Client: The site on my target, a hydroxymyristoyl-ACP dehydratase from Erwiniaceae, features a histidine set in a loop. What can a 69-residue minibinder do around it?

The target sequence: MKPINPLVVATTSEKVVLILEVDGQLPWFDGHFPIQPILPAVAQIDWVMHYAMHYLTVGYQFSSLVQVKFQKPLLPDTRVQLSLHWHVDSHLLTFHFEHYRQQDEAERQSISQGKIRLCPIG

My starting design: QLEFYFAVQTKDGKLKEVLISFLPGIKFEDVEDPVFDGEENTVDVNFKDGRTIRYNVDDLLKAQDKALN

The two are predicted to dock like this:
């Protein structure tokens, strides 16, 4: 199953910023959880790898989580920003999910962020 | 009821989701964030009042399995 099509806000060879319109009807919310749907933490990592491999890290694959923090739930029917930075020399991919608002930058809420080590495919 | 749901990686490379509520005396509203460190194999639970509790991932997963079963 593919993550949603993003709006690409910025891209360079090592960085990409995406806006995601997270539809609450996406199957990742089914049964997770009936009281309050939230995007699973593992799904957030899967989404990061999907976009990174498409835009930044061609020829590299997931190896390990170096450090990841989860600060707030990623809620359905919200707009989120995903920032990715590929650190070529160290083979580290950093990511940051945050709730995207048109308001003041100080109002944005961090959802999750972390560092993922990648390795060459093959 | 809201929960902190976070990812850890087991030594066999698999990702697992952990619910912080299975830890005694921890509530969502008191937590700033959990932080998984794959090199130390730990989870630090940081609280809004400045406290931190460190768990070994294997012990954390055992406690969760016990609480679910």
């Amino acid at each position: 199953m593919k993550p949603i099509n993003p709006l690409v806000v910025a891209t360079t060879s090592e960085k990409v910023v995406l806006i995601l319109e997270v539809d609450g009807q996406l199957p990742w919310f089914d049964g997770h959880f009936p009281i309050q749907p939230i995007l699973p933490a593992v799904a957030q990592i899967d989404w990061v790898m999907h976009y990174a491999m498409h835009y930044l890290t061609v020829g590299y694959q997931f190896s390990s989580l170096v450090q990841v923090k989860f600060q707030k739930p990623l809620l359905p029917d919200t707009r989120v920003q995903l920032s990715l930075h590929w650190h070529v020399d160290s083979h580290l991919l950093t990511f940051h999910f945050e709730h995207y608002r048109q308001q003041d930058e100080a109002e944005r809420q961090s959802i999750s962020q972390g560092k993922i080590r990648l390795c060459p495919i093959g | 009821q809201l929960e902190f749901y976070f990812a850890v990686q087991t030594k066999d490379g698999k990702l697992k989701e952990v619910l912080i509520s299975f830890l005694p005396g921890i509530k969502f509203e008191d937590v700033e964030d959990p932080v998984f460190d794959g090199e130390e194999n730990t989870v630090d639970v940081n609280f809004k009042d400045g406290r931190t509790i460190r768990y070994n991932v294997d012990d954390l997963l055992k406690a969760q399995d016990k609480a679910l079963n």

Consultant: That histidine is the target's H32, and the binder's Y5 and E17 both meet it. The binder's third strand runs alongside target V66 to F70, joined by backbone hydrogen bonds, while its first two strands reach the helix bearing target A41, V42 and I45. Every structure and binding verdict here comes from computation, with nothing measured. Each candidate changes the binder and is compared with the baseline, the best design so far.

Client: What does P34→V do, in the third strand?

Consultant: It is predicted to stabilize the complex. Proline lies against target F70 and forms a backbone hydrogen bond with it; valine keeps the bond without the packing. Valine favors strands and has the backbone NH that proline lacks, so the gain plausibly comes from a more regular strand. This becomes the baseline.

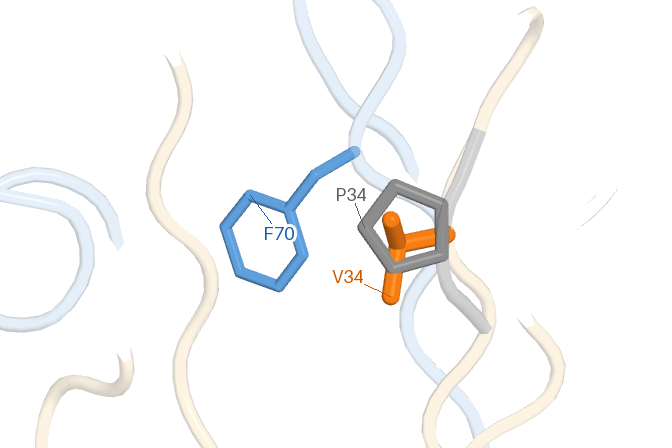
P34→V near target F70, with the old side chain gray, the new one orange and target residues blue. Each close-up shows one of several predicted models, with close polar atoms joined by dashes; the text counts only contacts that most of the models share.

Client: And Q9→R/L15→F, in the first and second strands?

Consultant: That candidate is expected to be a much weaker binder. Q9 hydrogen-bonds to the backbone of target S63 and L65 and touches F62 and S64, whereas arginine retains only F62. Phenylalanine keeps L15's contacts with target V42, F62 and L65 but loses I45. Lost hydrogen bonds or a poorly fitting ring could be responsible; the pair doesn't separate them.

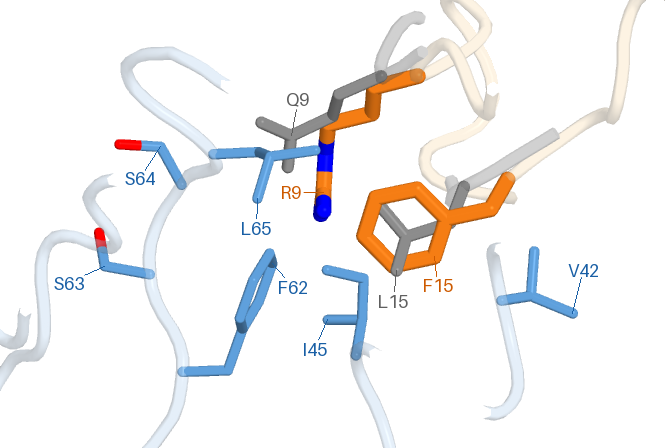
Q9→R/L15→F with target V42, I45 and F62 to L65.

Client: How about E3→T/G13→M?

Consultant: It is predicted to diminish binding sharply. E3, in the opening loop, grazes target I38 and P73, and G13, in the second strand, grazes F62. Neither replacement holds a contact. The binder shifts, its F4 leaving target F70 and Q71 and its Y5 leaving H32. The faint original contacts don't explain so large an effect.

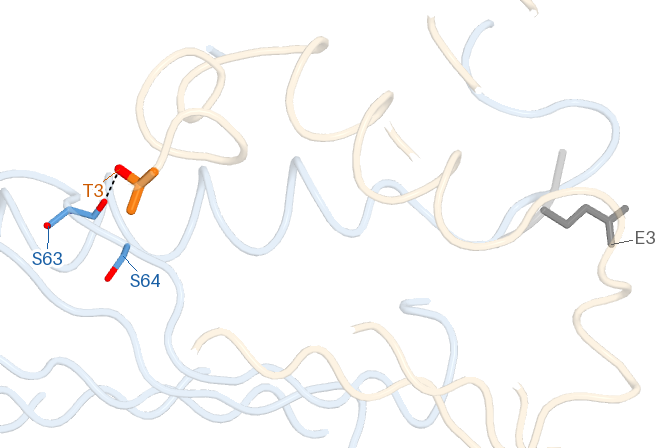
E3→T, with the old binder laid onto the new pose and target S63 and S64 drawn.

Client: What about Y5→L/F36→W, in the first and third strands?

Consultant: This is expected to hurt badly. Leucine keeps tyrosine's contacts with target H32 and I38 and adds F33, P40 and A41. Tryptophan, like phenylalanine, rests on target L65 and keeps the backbone bond to V68. The contacts don't account for the drop. The larger ring may fit poorly, but either change could be the cause.

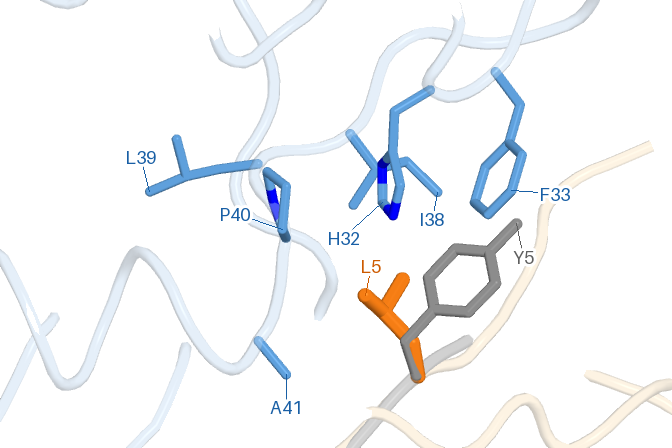
Y5→L with target H32, F33 and I38 to A41.

Client: And Y5→H alone?

Consultant: It is predicted to be harmless, with no real gain. Histidine gives up target H32, keeps I38, reaches P40 and A41, and hydrogen-bonds to the backbone of L39 and A41. The new interactions may simply offset the old one. The baseline keeps tyrosine.

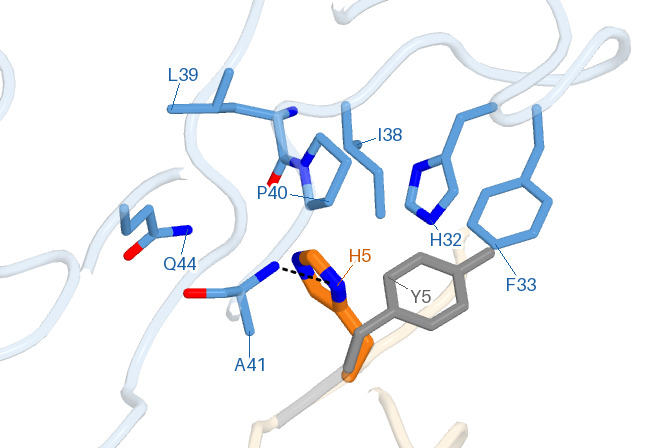
Y5→H with target H32, F33, I38 to A41 and Q44.

Client: What happens with V35→T, in the third strand?

Consultant: Predicted binding stays about level. Valine lies against target Q67 and K69, threonine against Q67 only. Both are branched side chains that suit a strand, which may matter more than touching the lysine.

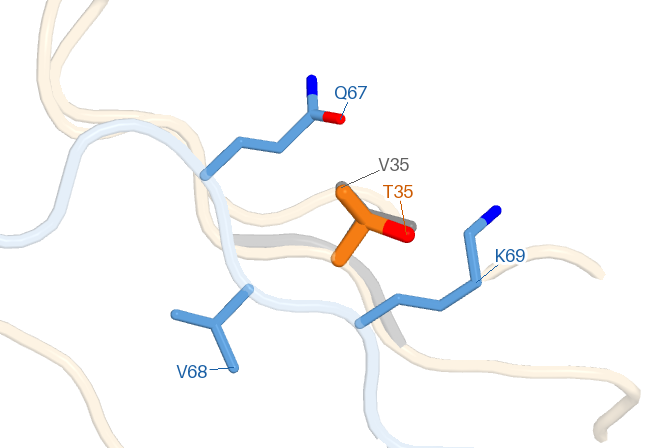
V35→T with target Q67, V68 and K69.

Client: How does F22→H/N56→T fare?

Consultant: It is expected neither to help nor to hurt. These positions, in a loop and the fifth strand, make no lasting contact with the target before or after. Elsewhere, the hydrogen bond to target H32 passes from binder E17 to Y5, with no apparent net benefit.

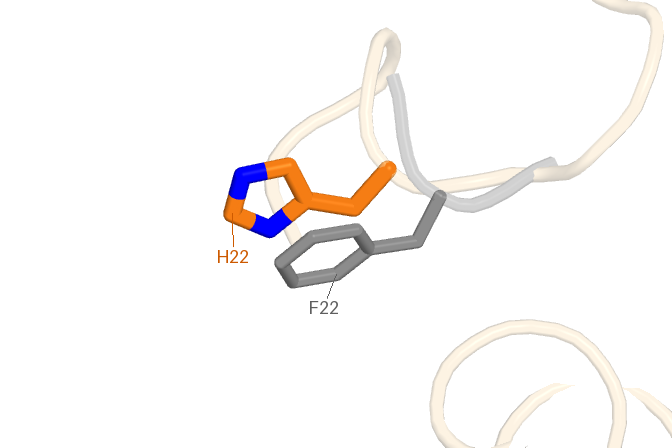
F22→H, with no target residue close enough to be drawn.

Client: And D33→S, in the third strand?

Consultant: That change is predicted to be harmless. Serine touches target K69 and Q71 just as aspartate does, so a negative charge beside that lysine seems dispensable. The baseline stands.

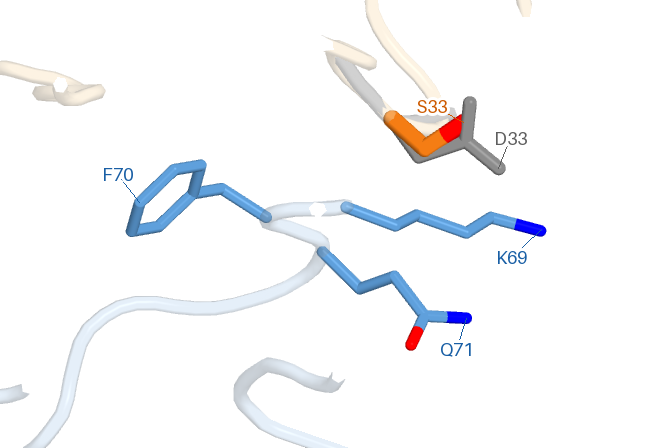
D33→S with target K69, F70 and Q71.

Client: What of D37→M, further along that strand?

Consultant: It is expected to bind about as well as the baseline. Aspartate only brushes target V66 and Q67, while the longer, nonpolar methionine settles against Q67. Covering that polar side chain apparently earns little.

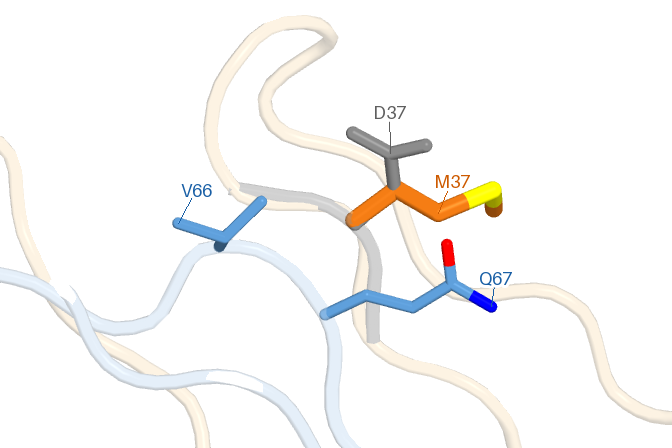
D37→M with target V66 and Q67.

Client: And D33→E?

Consultant: The complex is predicted to be about as stable as before. Glutamate reaches further and hydrogen-bonds to target Q71, but loses aspartate's contact with K69. A surface hydrogen bond competes with water, which may limit its worth.

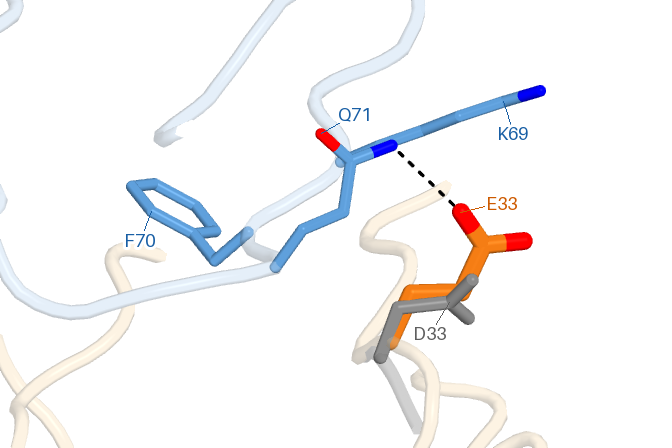
D33→E with target K69, F70 and Q71.

Client: What does L2→I/E17→L give?

Consultant: The pair is predicted to destabilize the complex. In the opening loop, L2 has no firm contact in this baseline, and isoleucine merely skims target Q36. In the second strand, E17 hydrogen-bonds to target H32 and the backbone of A41; leucine touches P40 and A41 but can form neither bond. Binder Y5 also loses H32. The missing bonds are the likelier cause, though this candidate doesn't isolate them.

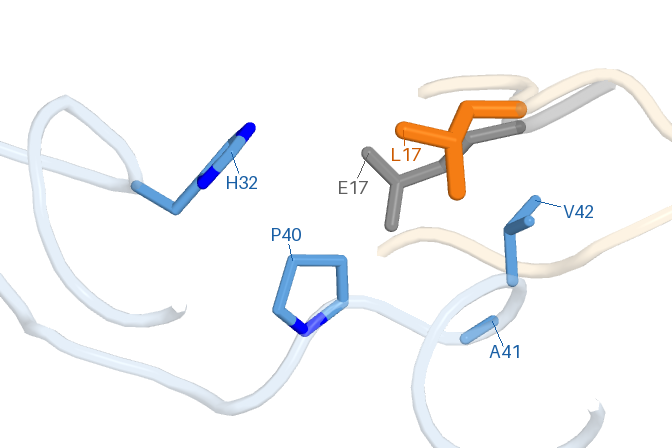
E17→L with target H32, P40, A41 and V42.

Client: How about K16→N/V35→E?

Consultant: That is predicted to be harmful. Position 16, in the second strand, only grazes target V42 as either residue. Glutamate keeps valine's contacts with target Q67 and K69 and adds a hydrogen bond to Q67, so the contacts offer no explanation. Both replacements favor strands less than the originals, which might contribute.

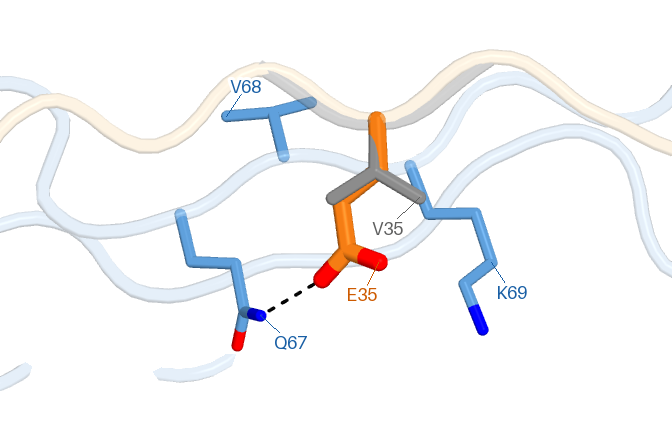
V35→E with target Q67, V68 and K69.

Client: And Y5→I/F36→Y?

Consultant: This candidate is predicted to boost binding. Isoleucine leaves target H32 and nestles against I38, P40 and A41, a nonpolar patch suited to a branched hydrocarbon, while binder E17 now lies against H32 as well as bonding to it. Tyrosine preserves phenylalanine's contact with target L65 and backbone bond to V68. Leucine and histidine at position 5 reach that patch too, so reaching it cannot be the whole explanation, and neither change can take sole credit. Both join V34 in the new baseline.

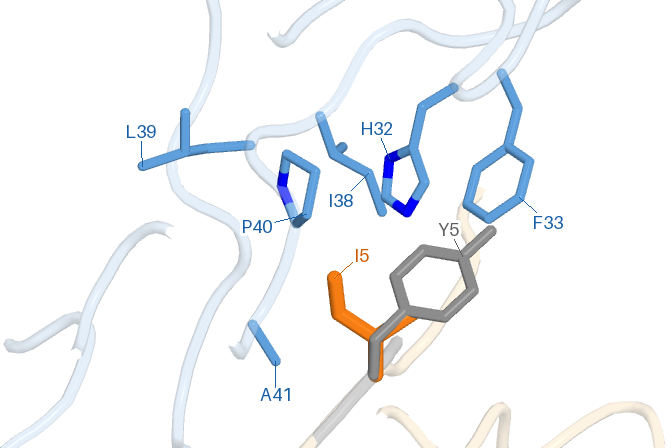
Y5→I with target H32, F33 and I38 to A41.

Client: What does V35→F do on that baseline?

Consultant: It is expected to make little difference. The ring meets target Q67 and K69, as valine does. There seems to be room for bulk here but no reward for it.

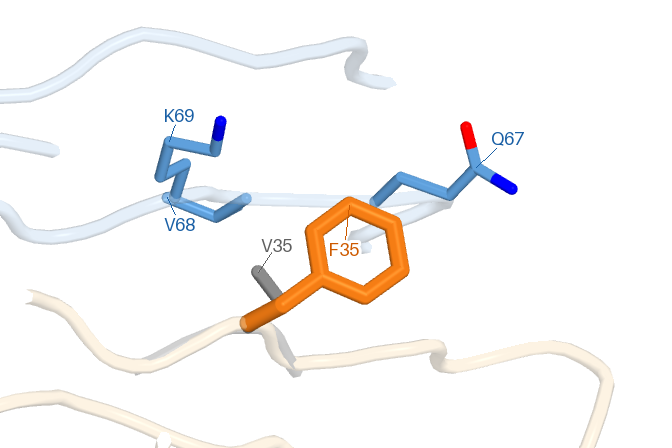
V35→F with target Q67, V68 and K69.

Client: And K16→F?

Consultant: It is predicted to be harmless but no better. Phenylalanine, like lysine, hardly reaches target V42, so the added hydrophobic surface probably goes unused. Binder A7 picks up a contact with target F70, without evident benefit.

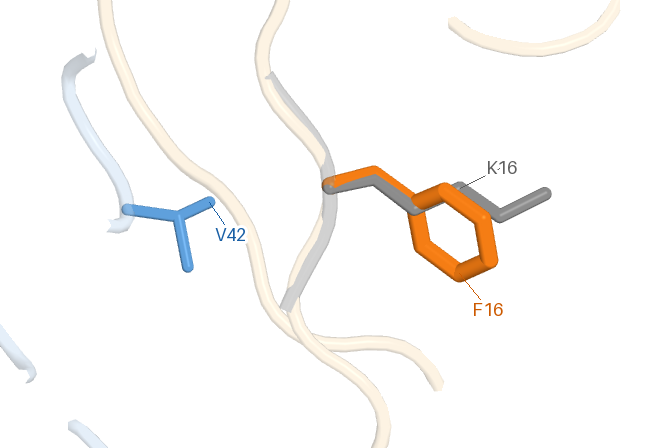
K16→F with target V42.

Client: What about E17→L by itself?

Consultant: It is predicted to destabilize the complex severely. Leucine touches target P40, A41 and V42 but forfeits the hydrogen bonds to H32 and the A41 backbone, and binder I5 loses P40 and A41. This lone change suggests that glutamate satisfies polar groups that a hydrocarbon leaves unpartnered. It also supports suspecting E17→L in the earlier pair.

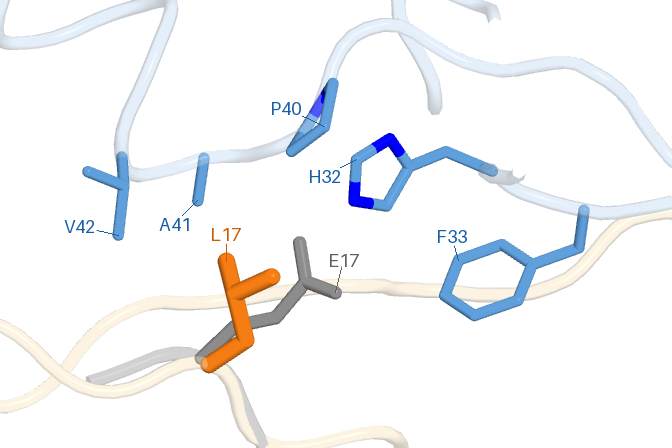
E17→L with target H32, F33, P40, A41 and V42.

Client: How does D33→A come out?

Consultant: Predicted binding is essentially unchanged. Alanine keeps the contact with target K69 and drops Q71. With serine and glutamate also tolerated, this side chain appears to contribute little.

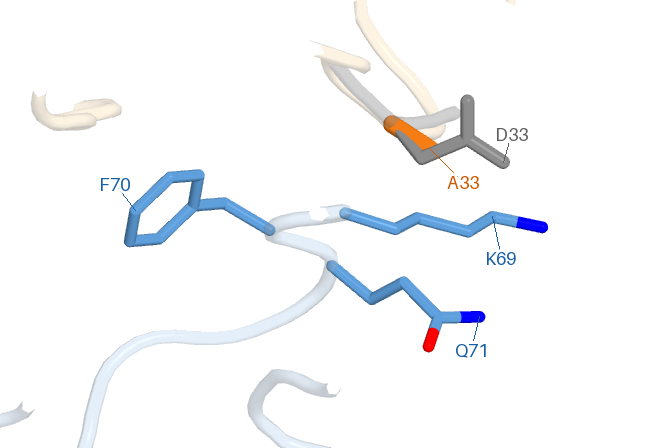
D33→A with target K69, F70 and Q71.

Client: And L2→V?

Consultant: That change is expected to be neutral. Leucine rests against target Q36 in this baseline, and the shorter valine does likewise, so the extra length seems unnecessary.

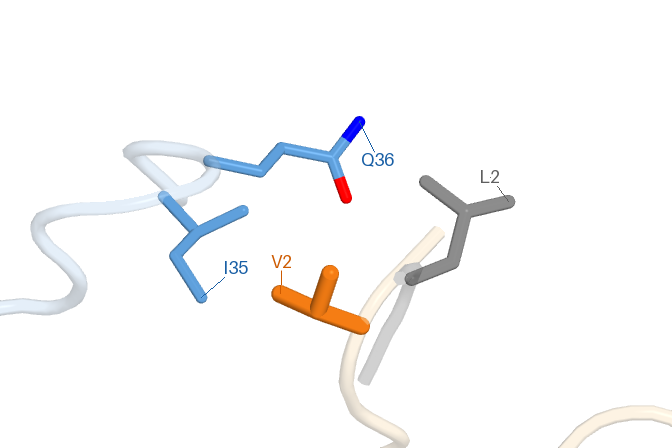
L2→V with target I35 and Q36.

Client: What about L2→A/E32→N?

Consultant: The pair is predicted to be harmless, without improving on the baseline. Alanine reduces the contact with target Q36 to a light touch, and binder position 32, in the third strand, only skims target Q71 as either residue. Both look peripheral.

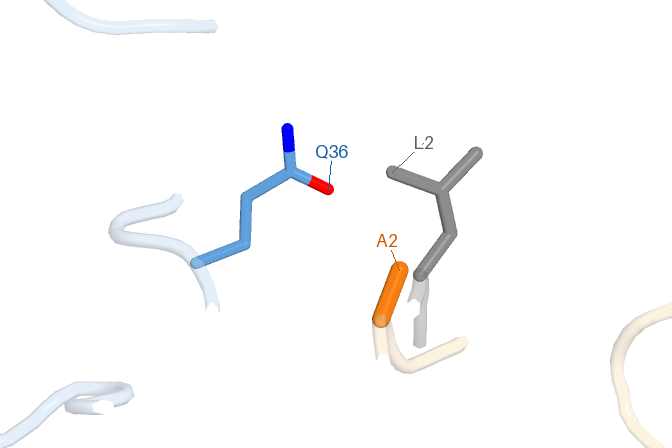
L2→A with target Q36.

Client: Which design is best overall?

Consultant: The one carrying Y5→I/P34→V/F36→Y. It is expected to be a far stronger binder than the start, and its interface is modelled with confidence.

Its sequence: QLEFIFAVQTKDGKLKEVLISFLPGIKFEDVEDVVYDGEENTVDVNFKDGRTIRYNVDDLLKAQDKALN

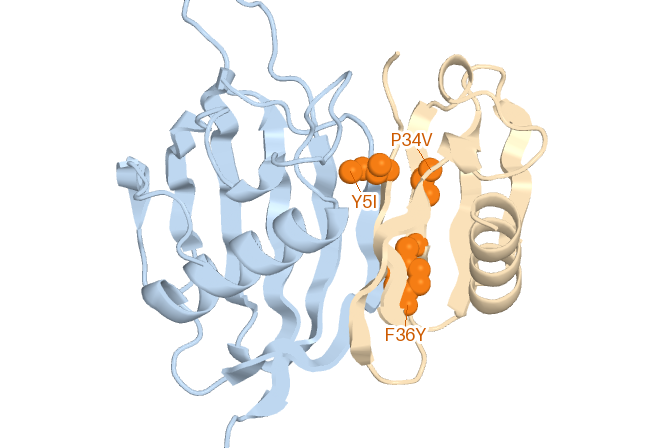
The whole final complex, with the target pale blue, the binder pale orange and side chains that differ from the start as orange spheres.

Client: So what does this target want from a binder?

Consultant: The predictions favor a strand paired with the target's edge, with backbone bonds from binder positions 34, 36 and 38 to target F70, V68 and V66. Valine suits position 34 better than proline. They also favor glutamate at 17, bonding to target H32 and the A41 backbone. Isoleucine at 5, against target I38, P40 and A41, and tyrosine at 36, against L65, are favored as a pair.

The best model also keeps binder F4 and F6 against target F70, Q9 bonded to the backbone of S63 and L65, and L15 in the nonpolar patch of V42, I45, F62 and L65. Binder positions 2, 33 and 37 tolerate the substitutions tried singly, as do 16 and 35, but extra contacts there bring no predicted gain.

The predictions argue most directly against leucine at 17. They also strongly disfavor Q9→R/L15→F, E3→T/G13→M and Y5→L/F36→W, and less strongly K16→N/V35→E, though only as pairs.